# Reading mutations in an antibody Fv against a bacterial DUF3800 protein

The target is a bacterial DUF3800 domain-containing protein.

Target sequence: MLYLYLDESGDLGFDFVNKKPSNFFTVTILALMGSAANRSLINSVKNTIKRKLNKKSDMMELKGSKTSLGVLKYFYSQCKGIEFDIYSLTLNKKRLYAHLTKDKERVYNYVVRLAMDKIPLEAAHSRIYLVVDKSKARPEIAEFNSYIMRELKGRIDPKIPVDIYHYLSHESLGLQAVDIFCWGIFRKYEKRDMEWFNVFWKEKVRYDSVYLP

Starting Fv, numbered sequentially along each chain: VH: DVQLQESGPSLVKPSQTLSLTCSVTGDTSSYYRWSWIRKFPGNRLEYMGFVFLAVFTNYNPSLKSRISITRDTSKNQYYLDLNSVTTEDTATYYCANEYLSYWGQGTLVTVSA VL: DIVLTQSPATLSVTPGNSVSLSCRASQSSNSLIHWYQQKSHESPRLLIKYRSYLVSGIPSRFSGSGSGTDFTLSINSVETEDFGMYFCQQKSGLLATFGGGTKLEIK

Predicted structure:
């Protein structure tokens, strides 16, 4: 059973004149093989929240943009022994002269597809779970699912079931795990800050690249 | 389902630009990118490149800076421009969808003086 | 870049006999092979997608198999309409690559 947790950092705004969009848009996928590894990752998130965050709030969650390098270091100490890989693709938005208002969701879907191209899905076994941070309206969710399903079916045995879930971050501790890693990768590109990335990249980042370098 | 059709000149002189149009009809909303492929005399197929939503392009390195693939979003049309052609560019040219499952009928372009 | 080598270049067969066409990739990839038929003066027609998935409307006498770098298109009991060119295709980076083709002709 293969678990895939997908998150993004930055935005898909392209109006650099009148607004302050991010320069980069980062998609990150955390890939885990097996339910035991998934439970261990979930427990690592729970332990980090308990030990480093105030757990009495229902808004209490592990979030890269709202936490510290020290919390990342503690979280990584809890999960570094777990077998998982991180695949990331970052879009250089400044290479686009873009009035892409109607096409933002398709750009999102394409960047996700490019990141997924690097995951060795051909060796997939009994079932794939893809969990996505819920940020899309209902029609856009349907287009995402259809597009990504075609990519997955094109690379794996057609008999392997594929489930795609769209959850809010508080609904999935796995999404909270990928969020902090995605933030660390995004900071490297957007802020030229390697401190977060250096915590985990050597052993966990299998793929990290810029599209439109 | 989609239907594709290539159009353009059948004869181009060396050093000129080969320009072709792909007209697409049907359910185009399911496909994000569109491709050009050519078949040389001797039946060798070459994938030339694609355009994605008029935003991204990727080209076969063998064509380097000679190739341009563009989109007219108002007409559901995609264009191939191949600069500085030689007789080695004589081929049947096809446009195709993202998954190469729908192809145009092909158009033979001959490059000769 | 992945190079696809098809063999034999030409295969002569009597209608009713079965044949196998070979496609070998220069290296393994995370993508599966696809098979196309092209008859004279026609565009390529997708027969088999993702190594072994028969496209809707394609006769069941066509099948695909293989693993690693070695892939096979099989035609059980060749019919006269099956003569023509056969190409394998695979993803290569963001682009595609085609094999050199096998010509299936009447013996």
């Amino acid at each position: 059973m293969l678990y895939l947790y997908l998150d993004e950092s930055g935005d898909l705004g392209f109006d650099f004149v009148n607004k302050k969009p991010s320069n980069f848009f980062t998609v990150t996928i955390l890939a885990l093989m097996g339910s035991a590894a998934n439970r261990s990752l979930i427990n690592s998130v729970k332990n980090t929240i308990k030990r480093k965050l105030n757990k009495k709030s229902d808004m209490m969650e592990l979030k890269g943009s709202k936490t510290s390098l020290g919390v990342l270091k503690y979280f990584y100490s809890q999960c570094k022994g777990i077998e998982f890989d991180i695949y990331s693709l970052t879009l250089n938005k400044k290479r686009l002269y873009a009035h892409l208002t109607k096409d933002k969701e398709r750009v999102y879907n394409y960047v996700v597809r490019l990141a997924m191209d690097k995951i060795p899905l051909e060796a997939a076994h009994s079932r794939i779970y893809l969990v996505v941070d819920k940020s899309k309206a209902r029609p856009e969710i349907a287009e995402f699912n259809s597009y990504i399903m075609r990519e997955l079916k094109g690379r794996i045995d057609p008999k392997i079931p594929v489930d795609i879930y769209h959850y809010l971050s508080h609904e999935s501790l796995g999404l909270q795990a990928v969020d902090i890693f995605c933030w660390g990768i995004f900071r490297k590109y957007e802020k030229r800050d390697m401190e977060w990335f250096n915590v985990f990249w050597k052993e966990k980042v299998r793929y990290d690249s810029v599209y439109l370098p | 389902d989609v239907q594709l059709q290539e159009s353009g000149p059948s004869l181009v002189k060396p050093s000129q630009t080969l320009s072709l149009t792909c007209s697409v009809t049907g359910d185009t909303s399911s496909y994000y990118r569109w491709s050009w492929i050519r078949k040389f005399p001797g039946n060798r197929l070459e994938y030339m490149g694609f355009v994605f939503l008029a935003v991204f392009t990727n080209y076969n390195p063998s064509l380097k800076s000679r190739i341009s693939i563009t989109r007219d979003t108002s007409k559901n049309q995609y264009y191939l421009d191949l600069n500085s052609v030689t007789t080695e560019d004589t081929a049947t040219y096809y446009c195709a969808n993202e998954y190469l499952s729908y192809w145009g009928q092909g158009t033979l372009v001959t490059v000769s003086a | 870049d992945i190079v696809l080598t098809q063999s034999p270049a030409t295969l002569s067969v009597t209608p009713g006999n079965s044949v196998s066409l070979s496609c070998r990739a220069s290296q393994s990839s995370n993508s599966l092979i696809h098979w196309y038929q092209q008859k004279s003066h026609e565009s390529p027609r997708l027969l088999i997608k993702y190594r072994s998935y028969l496209v809707s409307g394609i006769p069941s006498r066509f099948s695909g198999s293989g693993s690693g770098t070695d892939f096979t298109l099989s035609i059980n009991s060749v019919e006269t309409e099956d003569f023509g060119m056969y190409f394998c295709q695979q993803k290569s980076g963001l682009l595609a690559t085609f094999g050199g083709g096998t010509k299936l002709e009447i013996k």

All the structures and outcomes here come from model predictions, and none from experiment.

## Design 1: heavy-chain F52→Y

We begin with heavy-chain F52→Y, and computed binding goes down relative to the starting Fv, our template. In CDR-H2, F52 rests against Y110 on a target helix. Tyrosine adds only a hydroxyl, yet the model can no longer place the antibody reliably. Perhaps this spot has no room or partner for a polar tip. We keep phenylalanine.

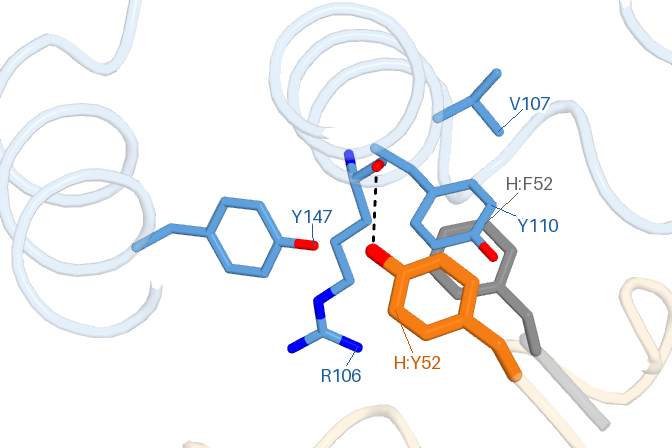
Heavy-chain F52→Y near target R106, V107, Y110 and Y147, with the old side chain gray, the new one orange and target residues blue. The close-ups each come from a single predicted structure, whose polar contacts are dashed; the text follows the consensus of the predictions, so the two can differ.

## Design 2: heavy-chain F50→Y and F56→A

Pairing heavy-chain F50→Y with F56→A gives a design inferior to the template by the score. Both sit in CDR-H2. F50 only grazes target Y110, whereas F56 lies among target L91, L96, Y110, Y211 and L212. Alanine would leave that hydrophobic patch largely uncovered, a plausible cost, but the new binding mode is uncertain and the two mutations cannot be separated. Neither stays.

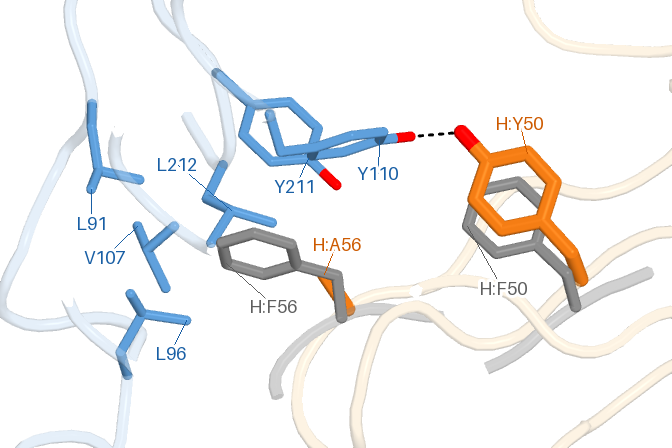
Heavy-chain F50→Y and F56→A, with target L91, L96, Y110, Y211 and L212.

## Design 3: heavy-chain L53→R and light-chain L94→E

Heavy-chain L53→R with light-chain L94→E is predicted to destabilize the complex severely. In the template, the CDR-H2 leucine leans on target D103 and R106, and the CDR-L3 leucine brushes target L114, D117 and Y211. No dependable arrangement emerges for the mutant. Each new charge could meet a like charge, arginine near R106 and glutamate near D117, so either might be responsible. We retain both leucines.

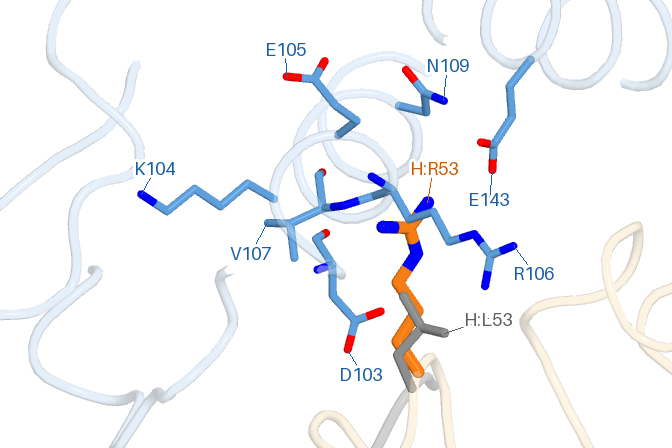
Heavy-chain L53→R laid onto the earlier pose, near target D103, R106 and V107.

## Design 4: heavy-chain S30→Y and E98→S

With heavy-chain S30→Y and E98→S, we expect a much weaker binder. S30 in CDR-H1 hydrogen-bonds through its backbone to target R150. E98 in CDR-H3 makes a salt bridge with target R113 and a hydrogen bond to Y147. Serine cannot supply that charge, and a bulky tyrosine might crowd the helix carrying R150, though the mutant's placement is too doubtful to say. The template is unchanged.

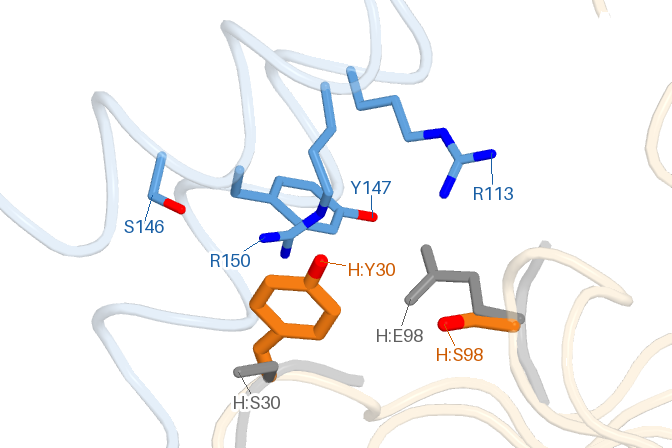
Heavy-chain S30→Y and E98→S laid onto the earlier pose, with target R113, S146, Y147 and R150.

## Design 5: light-chain Y53→R

Next is light-chain Y53→R, and computed binding goes up. The CDR-L2 tyrosine lay against target P158. Arginine instead hydrogen-bonds to the backbone of target K153 and I156, and nestles against G154 and I156. Here a helix gives way to a loop. Helix ends often expose carbonyl oxygens, which a long, positively charged hydrogen-bond donor is well suited to reach, and that likely explains the gain. This becomes the template.

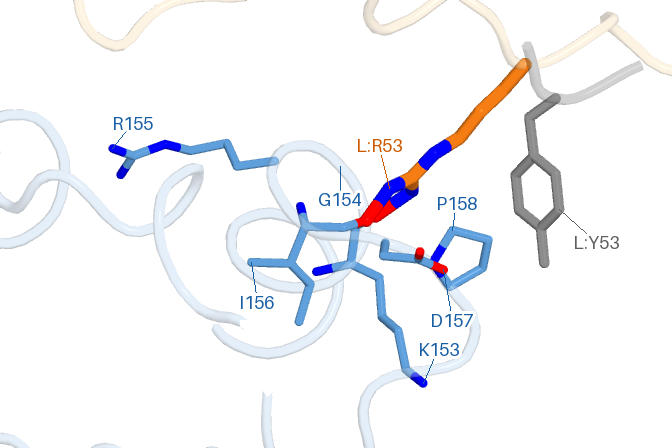
Light-chain Y53→R beside the target stretch from K153 to P158.

## Design 6: light-chain R53→N and L94→W

Light-chain R53→N together with L94→W is far inferior by the score. Asparagine is neutral and probably too short for the backbone bonds arginine has just made. Tryptophan may also overfill the space where leucine meets target L114 and Y211. With no trustworthy model of the complex, both remain guesses. We leave the pair behind.

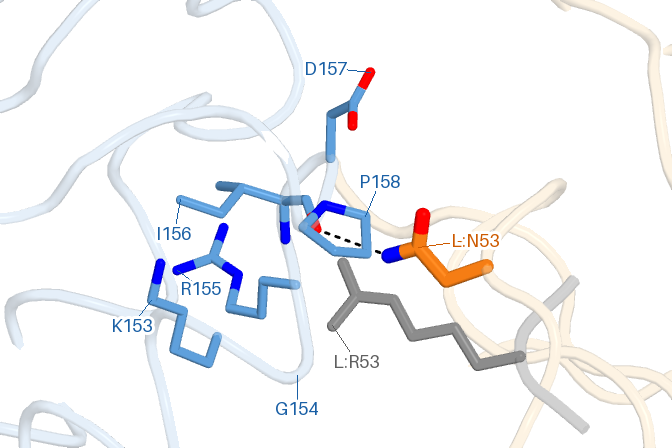
Light-chain R53→N alongside target K153, G154, I156 and P158.

## Design 7: heavy-chain Y32→W and Y99→F

Swapping two aromatics, heavy-chain Y32→W and Y99→F, sends computed binding sharply down. Y32 in CDR-H1 contacts target R106, N109 and Y147 and hydrogen-bonds to N109 and E143. Y99 in CDR-H3 lies against target R150. Tryptophan is larger and lacks the hydroxyl, so it seems the likelier culprit, but neither mutation appears alone and the docking is unresolved. Both tyrosines remain.

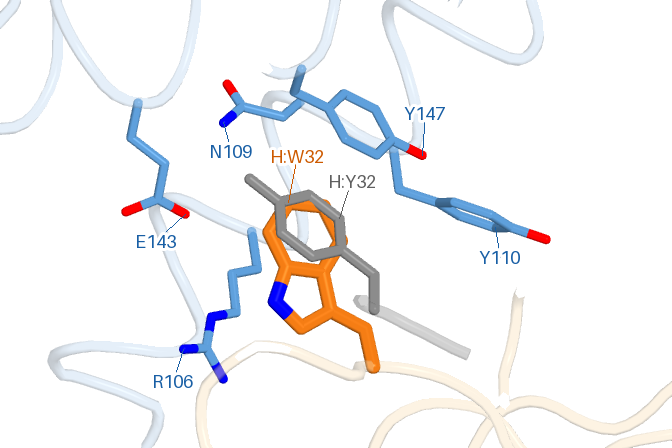
Heavy-chain Y32→W among target R106, N109, Y110, E143 and Y147.

## Design 8: heavy-chain L53→Y

On its own, heavy-chain L53→Y is expected to give a far weaker binder than the template. Leucine sits against target D103 and R106. Tyrosine puts a larger, rigid ring there, but the model settles on no clear position for the antibody, so the contacts offer no explanation. We continue with leucine.

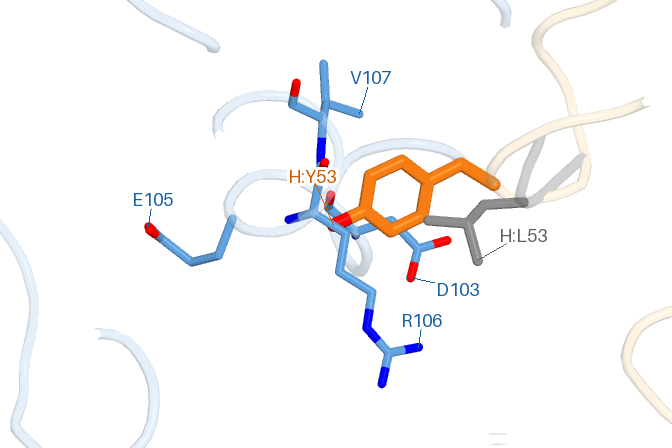
Heavy-chain L53→Y laid onto the earlier pose, beside target D103, E105, R106 and V107.

## Design 9: heavy-chain N58→Y and light-chain K91→R

The combination of heavy-chain N58→Y and light-chain K91→R is predicted to destabilize the complex markedly. N58 in CDR-H2 only skims target Y211, while K91 in CDR-L3 forms a salt bridge with target D117. Arginine preserves the charge, but its broader head might fit poorly near target R113. The added tyrosine could equally be too bulky. The uncertain geometry cannot tell us which, and we take neither.

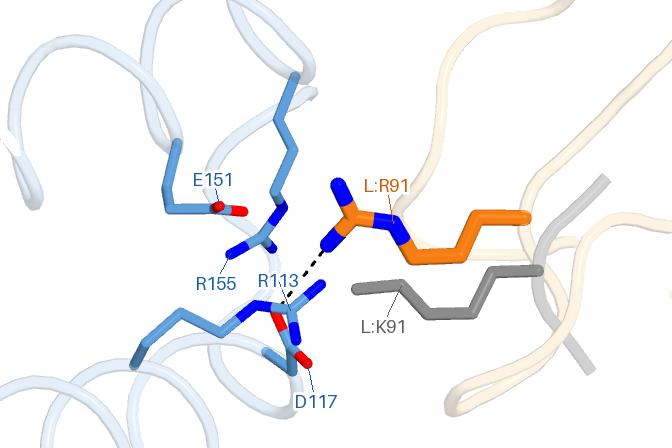
Light-chain K91→R with target R113, D117, E151 and R155.

## Design 10: heavy-chain S30→N and N58→I

Heavy-chain S30→N plus N58→I proves superior by the score. Where serine made a backbone bond to target R150, asparagine hydrogen-bonds to S146 and rests against R150. Isoleucine lightly contacts target Y211 and L212. Elsewhere, heavy-chain V55 gains contact with target D103, and light-chain R53 with D157. An amide plausibly suits the polar helix face, and isoleucine the hydrophobic patch, but we cannot divide the credit. Both enter the template.

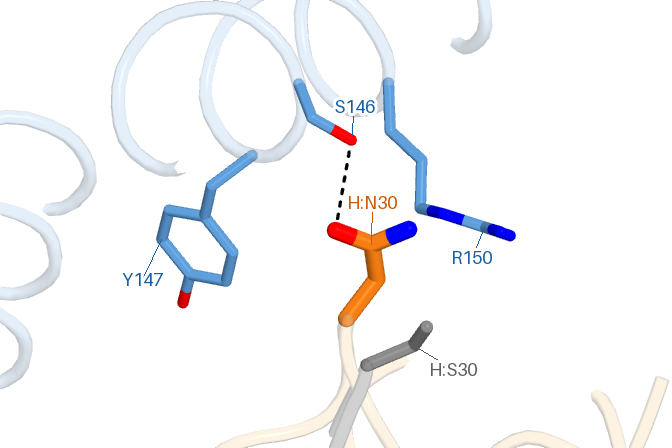
Heavy-chain S30→N next to target S146, Y147 and R150.

## Design 11: heavy-chain F52→Y

We return to heavy-chain F52→Y on this template, and computed binding falls steeply. Phenylalanine now contacts target V107 as well as Y110, while the tyrosine version again has no reliable placement. Two separate tests suggest that this partly hydrophobic surface accommodates a hydroxyl poorly. F52 stays.

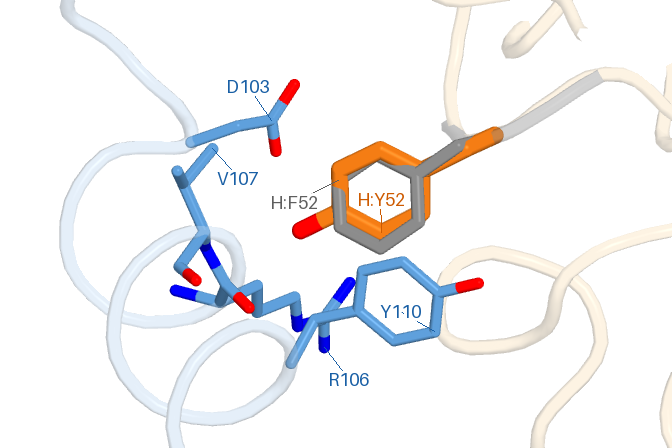
Heavy-chain F52→Y laid onto the earlier pose, with target D103, R106, V107 and Y110.

## Design 12: heavy-chain L53→Y and light-chain S29→V

Heavy-chain L53→Y, now with light-chain S29→V, is expected to make a stronger binder. Leucine touched target D103 and R106, whereas tyrosine lies along R106 and hydrogen-bonds to it. Light-chain position 29, in CDR-L1, has no consistent target contact before or after. Its neighbours do change: light-chain S31 gains a hydrogen bond to target E122, and L32 meets D117. Meanwhile, light-chain K91 loses its salt bridge to D117 and sits near positively charged R113.

Remember that this same tyrosine fared badly in design 8. Valine may reshape CDR-L1, or the mutations from design 10 may help accommodate the ring. The outcome evidently depends on context, so tyrosine alone cannot claim it. We carry both mutations into the template.

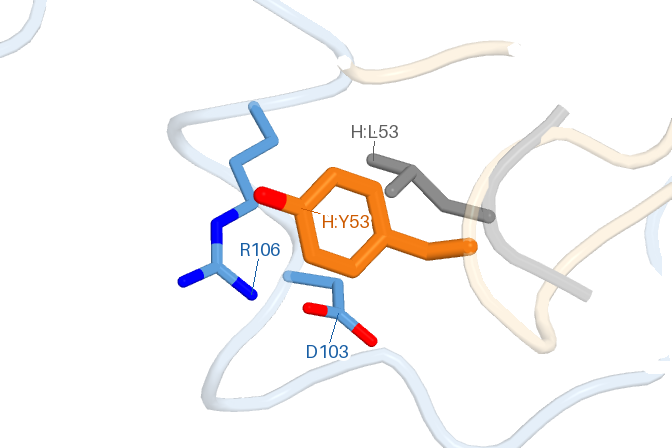
Heavy-chain L53→Y beside target D103 and R106.

## Design 13: heavy-chain F52→Y and light-chain L32→K

Combining heavy-chain F52→Y with light-chain L32→K is predicted to destabilize the complex greatly. F52 here touches target R106, V107 and Y110, and L32 touches target D117. Lysine might seem a natural partner for that aspartate, but no credible structure emerges to show a salt bridge. Since F52→Y has already hurt by itself, we learn little about the lysine. The template holds.

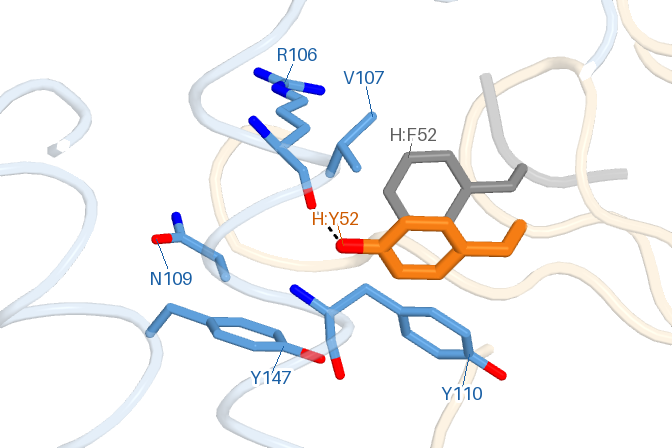
Heavy-chain F52→Y amid target R106, V107, N109, Y110 and Y147.

## Design 14: heavy-chain Y99→M and light-chain Y50→H

With heavy-chain Y99→M and light-chain Y50→H, computed binding goes down. Methionine fails to maintain the tyrosine's contact with target R150. In CDR-L2, histidine still lies against target G154 and R155 but loses the hydrogen bond to E151, perhaps because it is shorter. CDR-H1 contacts also rearrange: heavy-chain N30 and Y32 gain bonds to R150, while Y31 loses its own and Y32 lets go of target R106 and N109. Either mutation could drive the decline, and we adopt neither.

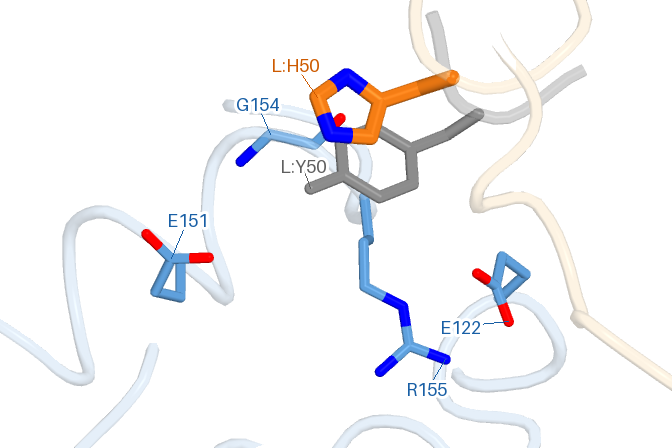
Light-chain Y50→H with target E122, E151, G154 and R155.

## Design 15: heavy-chain E98→D

Shortening an acid by one carbon, heavy-chain E98→D, leaves the design inferior by the score. Glutamate forms a salt bridge with target R113 and a hydrogen bond to Y147, while aspartate holds no lasting target contact. The antibody shifts. Heavy-chain F50 and F52 pick up contacts, but Y31 and Y32 lose their bonds to target R150 and N109. Charge apparently needs sufficient reach here, so we keep glutamate.

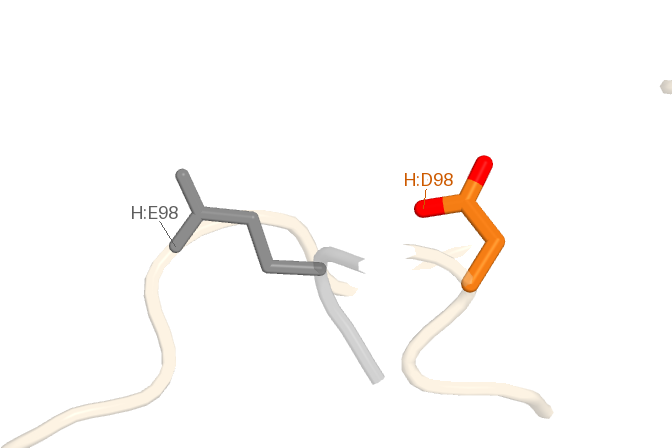
Heavy-chain E98→D, with the old binder laid onto the new pose and no target residue close enough to draw.

## What this target wants from a binder

The best overall is design 12, carrying heavy-chain S30→N, L53→Y and N58→I, and light-chain S29→V and Y53→R. It is far superior to the start by the score, although its predicted interface is only moderately confident.

Final Fv: VH: DVQLQESGPSLVKPSQTLSLTCSVTGDTSNYYRWSWIRKFPGNRLEYMGFVFYAVFTIYNPSLKSRISITRDTSKNQYYLDLNSVTTEDTATYYCANEYLSYWGQGTLVTVSA VL: DIVLTQSPATLSVTPGNSVSLSCRASQSVNSLIHWYQQKSHESPRLLIKYRSRLVSGIPSRFSGSGSGTDFTLSINSVETEDFGMYFCQQKSGLLATFGGGTKLEIK

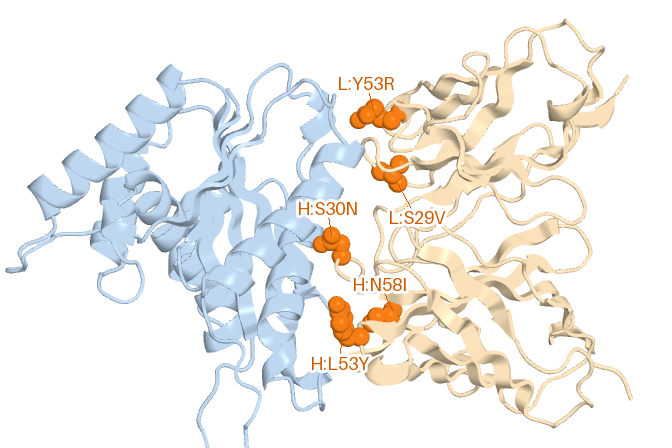
The whole final complex, with the target pale blue, the binder pale orange and side chains that differ from the start as orange spheres.

The predictions favor a heavy chain that covers the target helix around R106 and Y110 with aromatic rings. Heavy-chain position 52 prefers phenylalanine to tyrosine, and 98 prefers a glutamate long enough to reach target R113 and Y147. Evidence from paired mutations also supports heavy-chain Y32 for bonds to target N109 and E143, Y99 against R150, N30 beside S146, and hydrophobic F56 and I58 on the patch around Y211. Tyrosine at heavy-chain 53 is favored only in the final context.

On the light chain, the clearest predicted gain is arginine at 53, bonding to the target backbone around I156. Light-chain Y50 and K91 engage target E151 in the final model, and L94 covers Y211, though none is tested alone.

The predictions argue against adding a hydroxyl at heavy-chain 52 or shortening the acid at heavy-chain 98. More tentatively, they discourage stripping the ring from heavy-chain 56, or placing charge at heavy-chain 53 or light-chain 94.